Student: The target here is a DUF4326 domain-containing protein from Actinomycetes, and the binder is a nanobody. What are the two starting sequences?

Tutor: Residues are numbered sequentially along each chain as shown.
Target sequence: MMAKRIQMSRQHPWRADNPDAVRVDRNTKWGNPFRVGVNAFNRANAVDQFREMVMRPGRSFGGFREQVRTDLAGRDLACWCPLDQPRHADVLLEIANS
Starting nanobody: QVQLVESGGGLVQPGGSLRLSCAASGSIYEVVFSGWYRQAPGEQRESVASMNFDGRAYYADSVKGRFTISRDNAKNTVALQMNSLKPEDTAVYYCHAIFLEDGRFVEYWGQGTQVTVSS

Predicted complex (target, then binder):
Amino acid sequence: MMAKRIQMSRQHPWRADNPDAVRVDRNTKWGNPFRVGVNAFNRANAVDQFREMVMRPGRSFGGFREQVRTDLAGRDLACWCPLDQPRHADVLLEIANS
Amino acid sequence: QVQLVESGGGLVQPGGSLRLSCAASGSIYEVVFSGWYRQAPGEQRESVASMNFDGRAYYADSVKGRFTISRDNAKNTVALQMNSLKPEDTAVYYCHAIFLEDGRFVEYWGQGTQVTVSS
Repeated sequence: MMAKRIQMSRQHPWRADNPDAVRVDRNTKWGNPFRVGVNAFNRANAVDQFREMVMRPGRSFGGFREQVRTDLAGRDLACWCPLDQPRHADVLLEIANS
Repeated sequence: QVQLVESGGGLVQPGGSLRLSCAASGSIYEVVFSGWYRQAPGEQRESVASMNFDGRAYYADSVKGRFTISRDNAKNTVALQMNSLKPEDTAVYYCHAIFLEDGRFVEYWGQGTQVTVSS
């Protein structure tokens, strides 16, 4: 089955329903360092910048991609964003499961 | 380990210019983001200017057209050219950078440098 994004919620115990999901929000090491109003124009741009950065060839980001594959392959990824909007977790899913 | 050291602050008259510099030292890592924040007495720290891994720059509205961020990857430095300075620019300016270290995004801050704009 294909790994997916899980939307975190204060109204529903998302962790109980998804006990194996890994948090990738900005309070974790997997967070997107591009923030709207600081170094990104909007959410889509923050995600695009994340993708462009982590897909760069070379040892530094190659090592990052390998860590993503090692730790996140097959895992559902949890963040606060709505499921119908682009998020960096989509980029992490692509790297982890390709 | 990375250490950030700012320089170039000081006292300047309104309308004057200053150039801040921030040197990164220690182990060389891939820079993700570098930039400048400032904090005036009694206020929250605010972003002034930043530059991403690909050289794209972003500016607070209050400084657009007056401040220019630049980066020299060979020297591991980021600079802030501040022109047409106003008393409202008076603050401690902090260098900020994020590096990719061993598969993790790691954040560093400098100690801060005072900029005072006063007659």

Student: How does the starting design sit on the target?

Tutor: In the modelled pose, all three CDR loops take part. In CDR1, the binder's E30 forms a salt bridge with the target's R56 and rests on its F61, V32 meets M53, and F33 meets N39. In CDR2, the binder's F53 lies among the target's F34, E52, M53 and R56. Its neighbor D54 sits near the target's E52, two negative charges close together, while the binder's R56 pairs with that same E52. Y58 reaches the target's F41. In CDR3, I98 touches P33, L100 covers S60 and F61, and F105 fits among P33, F50, M53 and F64. So the site is a greasy patch with charged residues, E52 and R56, at hand.

Student: How far can I trust what you say about better and worse?

Tutor: Treat it as prediction. The structures are modelled, and every effect on binding comes from a computed interface score, not from an experiment.

Student: Then take the first mutant, F53Y with L100R. F53 touches the target's F34, E52, M53 and R56, and L100 touches S60 and F61. What happens?

Tutor: The pair is disfavored by the calculation, so the starting design remains the running best. The model doesn't settle on a pose it can trust, so there are no new contacts to read. A likely problem is that L100R puts a positive charge where a greasy side chain covered F61, but the two edits aren't separated, so neither can be blamed alone.

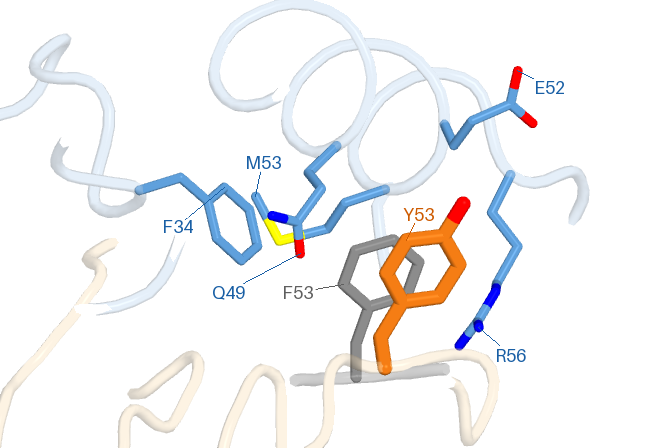
Close-up of F53Y, with the old side chain in gray, the new one in orange and the target's F34, Q49, E52, M53 and R56 in blue. Each close-up shows one of several predicted models, with close polar atoms joined by dashes; the text goes by what most predictions agree on, which may be fewer bonds.

Student: Next is S50I, in CDR2. S50 has no steady contact with the target. Does a larger, greasy side chain change anything?

Tutor: The predicted effect is neutral, and the running best stays. I50 does reach the target's A40, F41 and Q49, but the whole pose shifts. The binder's F53 loses F34 and M53, and F33 loses N39. The new contacts are probably offset by those losses.

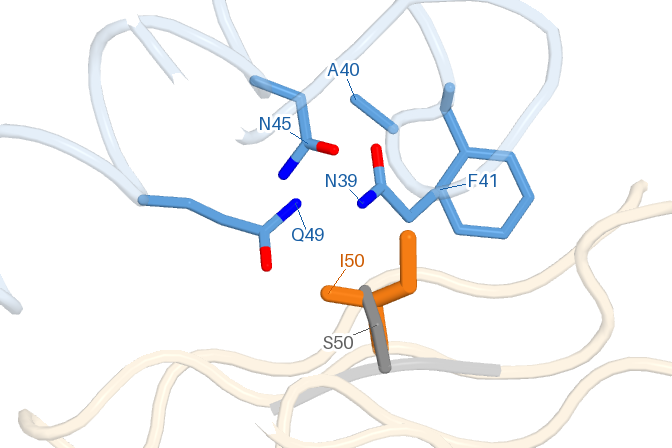
Close-up of S50I, with the old binder laid onto the new pose, near the target's N39, A40, F41, N45 and Q49.

Student: E30D keeps the negative charge in CDR1 but shortens the side chain. E30 has the salt bridge with the target's R56 and also touches F61. Is the length important?

Tutor: Not by this measure: E30D comes out level with the running best, which is kept. D30 gives up the salt bridge, hydrogen-bonds to the target's S60 and still touches F61. One polar contact seems to stand in for the other.

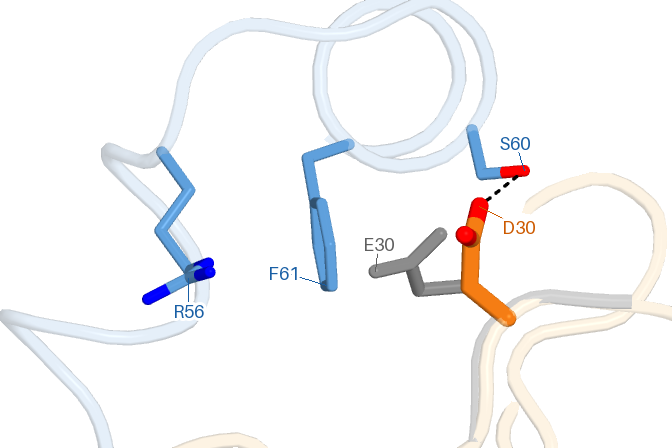
Close-up of E30D beside the target's R56, S60 and F61.

Student: Now a double mutant, F33Y with F53L. F33 touches N39, and F53 has its place among F34, E52, M53 and R56.

Tutor: It comes out behind in the prediction, and the running best is unchanged. Again there is no trustworthy pose, so the contacts can't explain the result. Nor can we tell which edit does the harm.

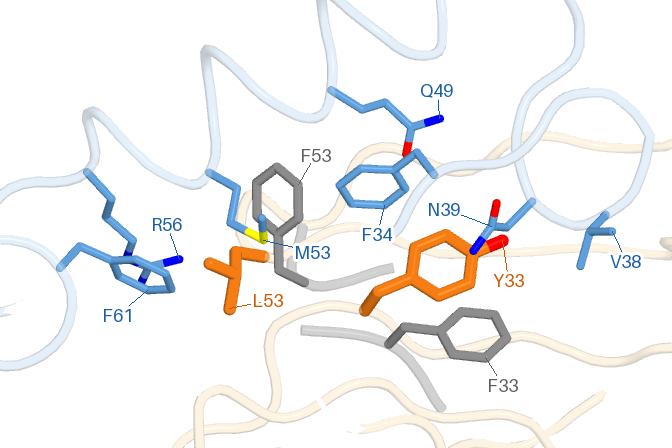
Close-up of F53L and F33Y near the target's F34, V38, N39, Q49, M53, R56 and F61.

Student: Y58F, at the end of CDR2, removes only a hydroxyl. Y58 packs against the target's F41. What does the calculation make of it?

Tutor: The edit is favored by the calculation, and the mutant with F58 becomes the running best. F58 now lies against V38, N39 and A40 as well as F41, and the binder's S47 gains contact with V38. The salt bridge between the binder's R56 and the target's E52 is missing from this pose, yet the balance is still positive. A plain ring probably suits this mostly nonpolar stretch of loop better than one carrying a hydroxyl.

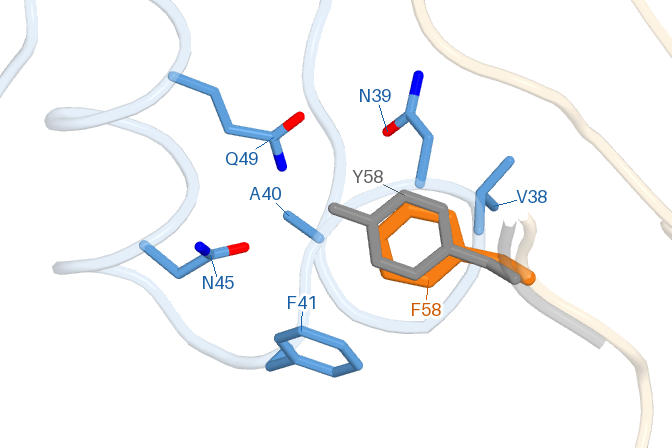
Close-up of Y58F against the target's V38, N39, A40, F41, N45 and Q49.

Student: On that background, F53V swaps the ring for a small branched side chain. F53 still touches F34, E52, M53 and R56. Can valine hold the spot?

Tutor: F53V is computed to be unfavorable, so the running best keeps F53. V53 touches only the target's E52, and the pose shifts, with E30 losing S60 and V32 losing P33. Valine is probably too small to cover what the phenylalanine covered.

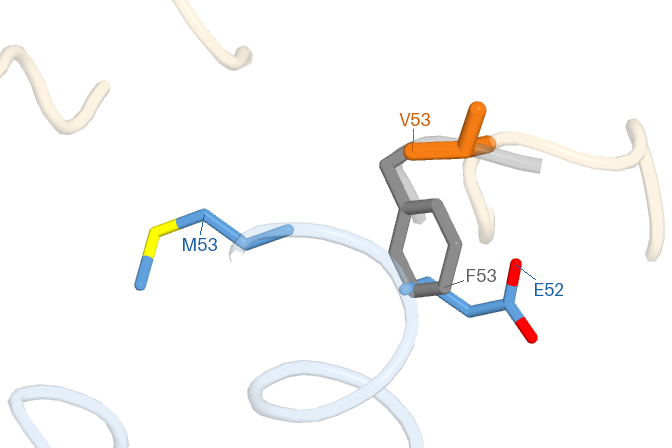
Close-up of F53V, with the old binder laid onto the new pose, near the target's E52 and M53.

Student: The next mutant combines D54A and A57P, both in CDR2. D54 has its negative charge close to the target's E52, and A57 has no steady contact. What do they do together?

Tutor: Together they come out ahead in the prediction, and this mutant is the new running best. A54 makes only slight contact with the target's E52 and R56, and P57 still touches nothing steadily. The binder's R56 regains its salt bridge with E52, and F53 picks up Q49, although N52 loses its contacts with F34 and N39. Removing a negative charge from beside E52 is a sensible explanation, but A57P came along too, so the credit can't be assigned.

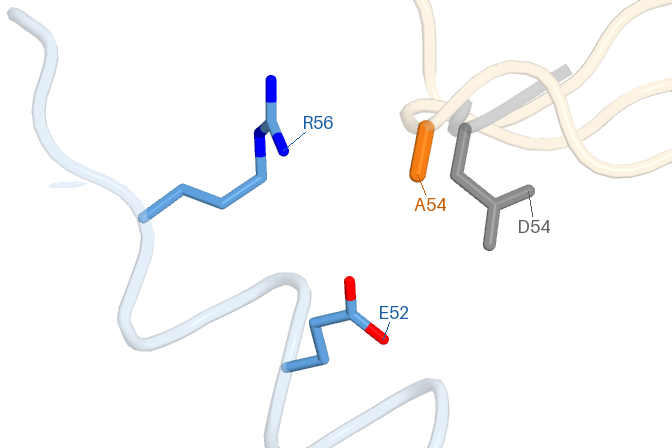
Close-up of D54A beside the target's E52 and R56.

Student: If A54 makes so little contact, A54V might fill the space. Does it?

Tutor: The predicted effect is negative, and A54 stays in the running best. V54 makes the same slight contact with E52 and R56 as alanine did. Meanwhile the binder's F53 loses Q49, and L100 loses F64. The extra bulk seems to bring no contact of its own and may disturb its neighbors.

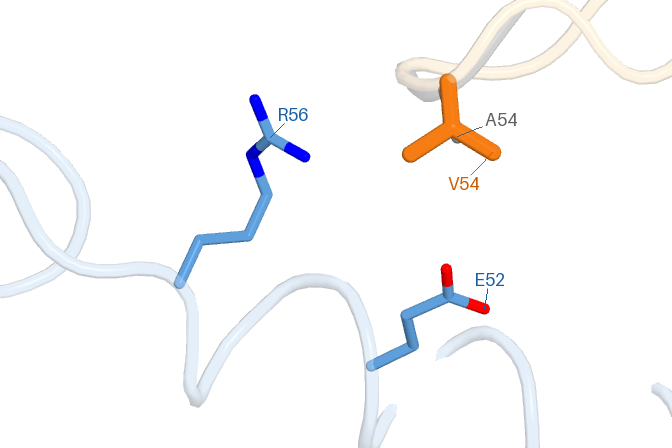
Close-up of A54V beside the target's E52 and R56.

Student: F53W comes together with G103S. F53 now touches F34, Q49, E52, M53 and R56, while G103, in CDR3, only grazes the target's K29, F64 and Q67.

Tutor: The pair is disfavored by the calculation, and the running best is kept. W53 holds most of the old contacts but not Q49, and S103 packs against F64 and Q67. The binder's E30 even regains its salt bridge with the target's R56. By contacts alone this looks respectable, so they don't explain the result, and the edits aren't separated.

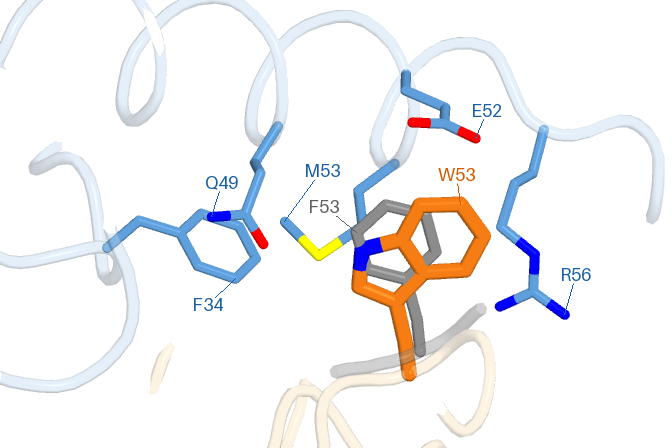
Close-up of F53W near the target's F34, Q49, E52, M53 and R56.

Student: Then S50Y with F53Q. S50 lightly touches V38 and N39, and F53 has the same neighbors as before. Can polar groups do the work here?

Tutor: This mutant comes out far behind in the prediction, so the running best stands. Y50 does well locally, packing on F41 and Q49 and hydrogen-bonding to N45. But Q53 keeps only the target's R56, the pose shifts, and E30 and V32 lose contacts. Trading a greasy ring for a polar amide probably costs packing against F34 and M53, though the share due to each edit is unknown.

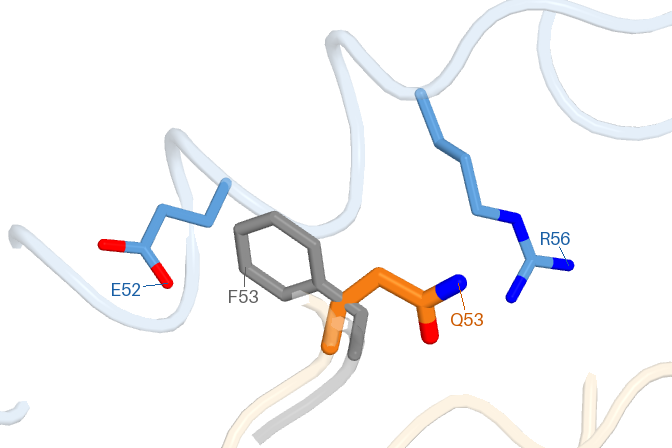
Close-up of F53Q, with the old binder laid onto the new pose, near the target's E52 and R56.

Student: F53M stays greasy and roughly as long, but gives up the ring. It is the only edit this time, replacing the same contacts with F34, Q49, E52, M53 and R56.

Tutor: It is computed to be strongly unfavorable, and F53 remains in the running best. No trustworthy pose emerges, so the cause can't be read from contacts. Still, being greasy is evidently not enough at this position.

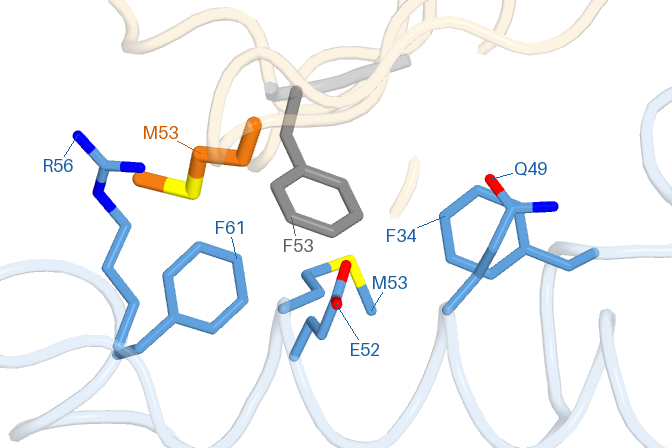
Close-up of F53M near the target's F34, Q49, E52, M53, R56 and F61.

Student: G103N tests CDR3 by itself. G103 only grazes K29, F64 and Q67. Does a polar side chain find a partner?

Tutor: It does, and the edit is favored by the calculation, giving a new running best. N103 hydrogen-bonds to the target's Q67 and to the backbone of F64, and packs against both residues. The binder's F53 loses Q49 in this pose. An amide probably suits this polar edge, where glycine had no side chain to offer.

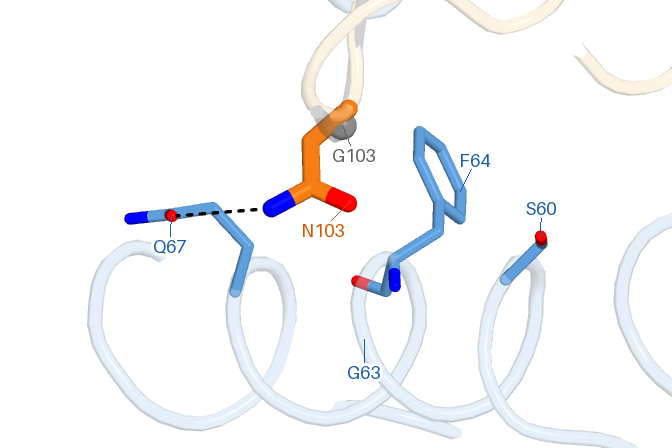
Close-up of G103N near the target's S60, G63, F64 and Q67.

Student: F33A cuts a CDR1 ring down to a methyl group. F33 is packing on the target's F34 and N39. What is the outcome?

Tutor: The predicted effect is positive, and the mutant with A33 becomes the running best. A33 itself hardly meets F34 and N39. Elsewhere, the binder's S47 now hydrogen-bonds to the backbone of V38, and S50 packs on N39. Perhaps the smaller side chain lets these neighbors settle closer, but the contacts only hint at that.

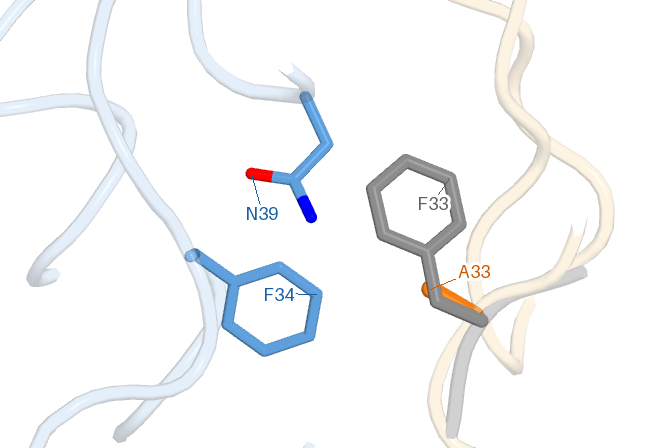
Close-up of F33A near the target's F34 and N39.

Student: N52Y puts a large ring in CDR2, where N52 hydrogen-bonds to the target's Q49. Is that a good trade?

Tutor: N52Y is strongly disfavored by the calculation, so N52 stays in the running best. Y52 gains plenty for itself: it packs on F34, Q49 and E52 and hydrogen-bonds to E52. But the binder's F53 loses F34, E52 and M53. The new ring apparently takes the place of one that was already well seated.

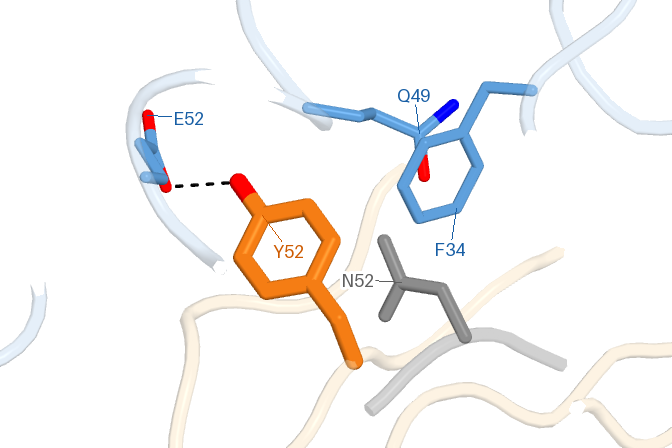
Close-up of N52Y near the target's F34, Q49 and E52.

Student: F53T is small and partly polar. F53 is back against F34, Q49, E52, M53 and R56. After the other edits here, I'd expect trouble.

Tutor: Yet it comes out even in the prediction, and the running best is kept. T53 touches only the target's R56 and F61. Around it, E30 hydrogen-bonds to S60, N52 packs on F34, and the binder's R56 packs on E52. Those gains may make up for the lost ring, but why threonine gets by where valine didn't is unclear. The valine edit was also made on an earlier background.

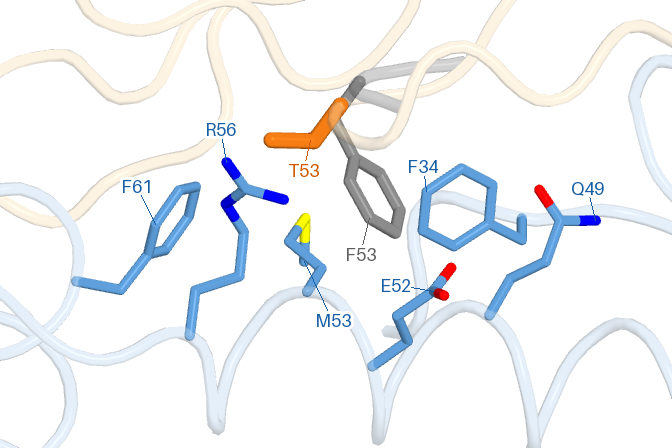
Close-up of F53T near the target's F34, Q49, E52, M53, R56 and F61.

Student: V106N is near the end of CDR3, where V106 has no steady contact with the target. Does the edit register at all?

Tutor: It is computed to be neutral, and the running best doesn't change. N106 has no steady contact either, which fits the lack of effect.

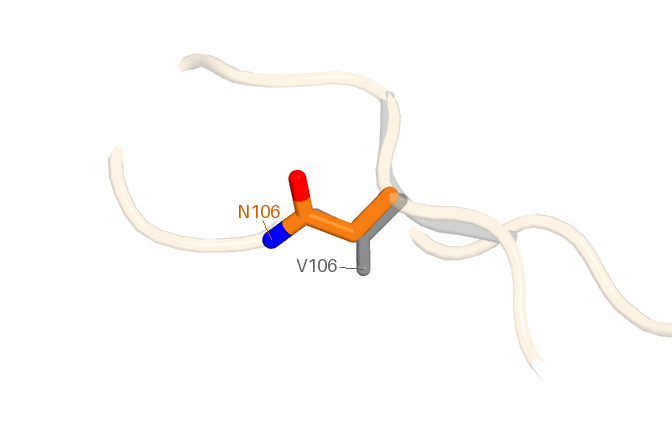
Close-up of V106N, where no target residue is close enough to be drawn.

Student: So which design ends up on top?

Tutor: The one carrying F33A, D54A, A57P, Y58F and G103N. It is predicted to be far better than the starting design, with a confidently modelled interface, though whether it really binds is unknown.
Final nanobody: QVQLVESGGGLVQPGGSLRLSCAASGSIYEVVASGWYRQAPGEQRESVASMNFAGRPFYADSVKGRFTISRDNAKNTVALQMNSLKPEDTAVYYCHAIFLEDNRFVEYWGQGTQVTVSS

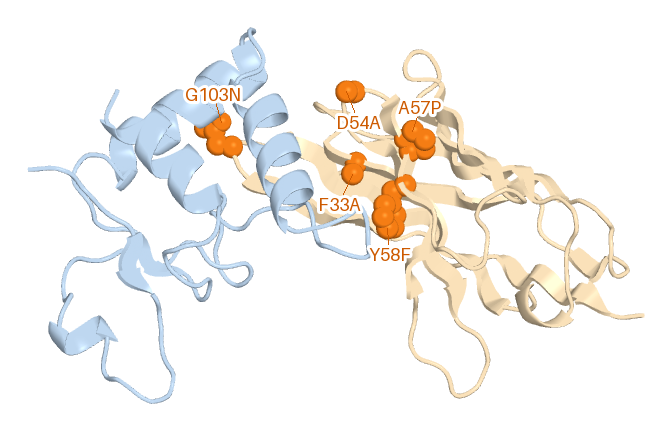
The whole final complex, with the target in pale blue, the binder in pale orange and the side chains that differ from the start as orange spheres.

Student: What does this target want from a binder, then?

Tutor: The predictions favor a greasy core with polar contacts at its edges. In the final pose, the binder's F53 and F105 sit at the center, around the target's F34, F50, M53 and F64, with V32 and L100 beside them. At 53, phenylalanine is the safest choice: valine and methionine alone do worse, the mutants containing tyrosine, leucine, tryptophan or glutamine also fall behind, and only threonine breaks even.

At 58, a plain aromatic ring suits the loop from G37 to F41. At 103, asparagine is favored for its hydrogen bonds near F64 and Q67; serine was tried only alongside F53W, so it remains unjudged.

Around the core, small is often better. Alanine is favored at 33, and at 54 alanine beats valine. Losing the negative charge at 54 probably helps near the target's E52, with the doubt that A57P came with it. The binder's R56 is the better kind of partner for E52, and at 30 either acid serves. Keep N52, since a tyrosine there displaces F53.

What to avoid is bulk that crowds F53, or negative charge facing E52. And don't judge an edit by its own new contacts alone: Y52 and I50 both gained some, and neither improved the prediction.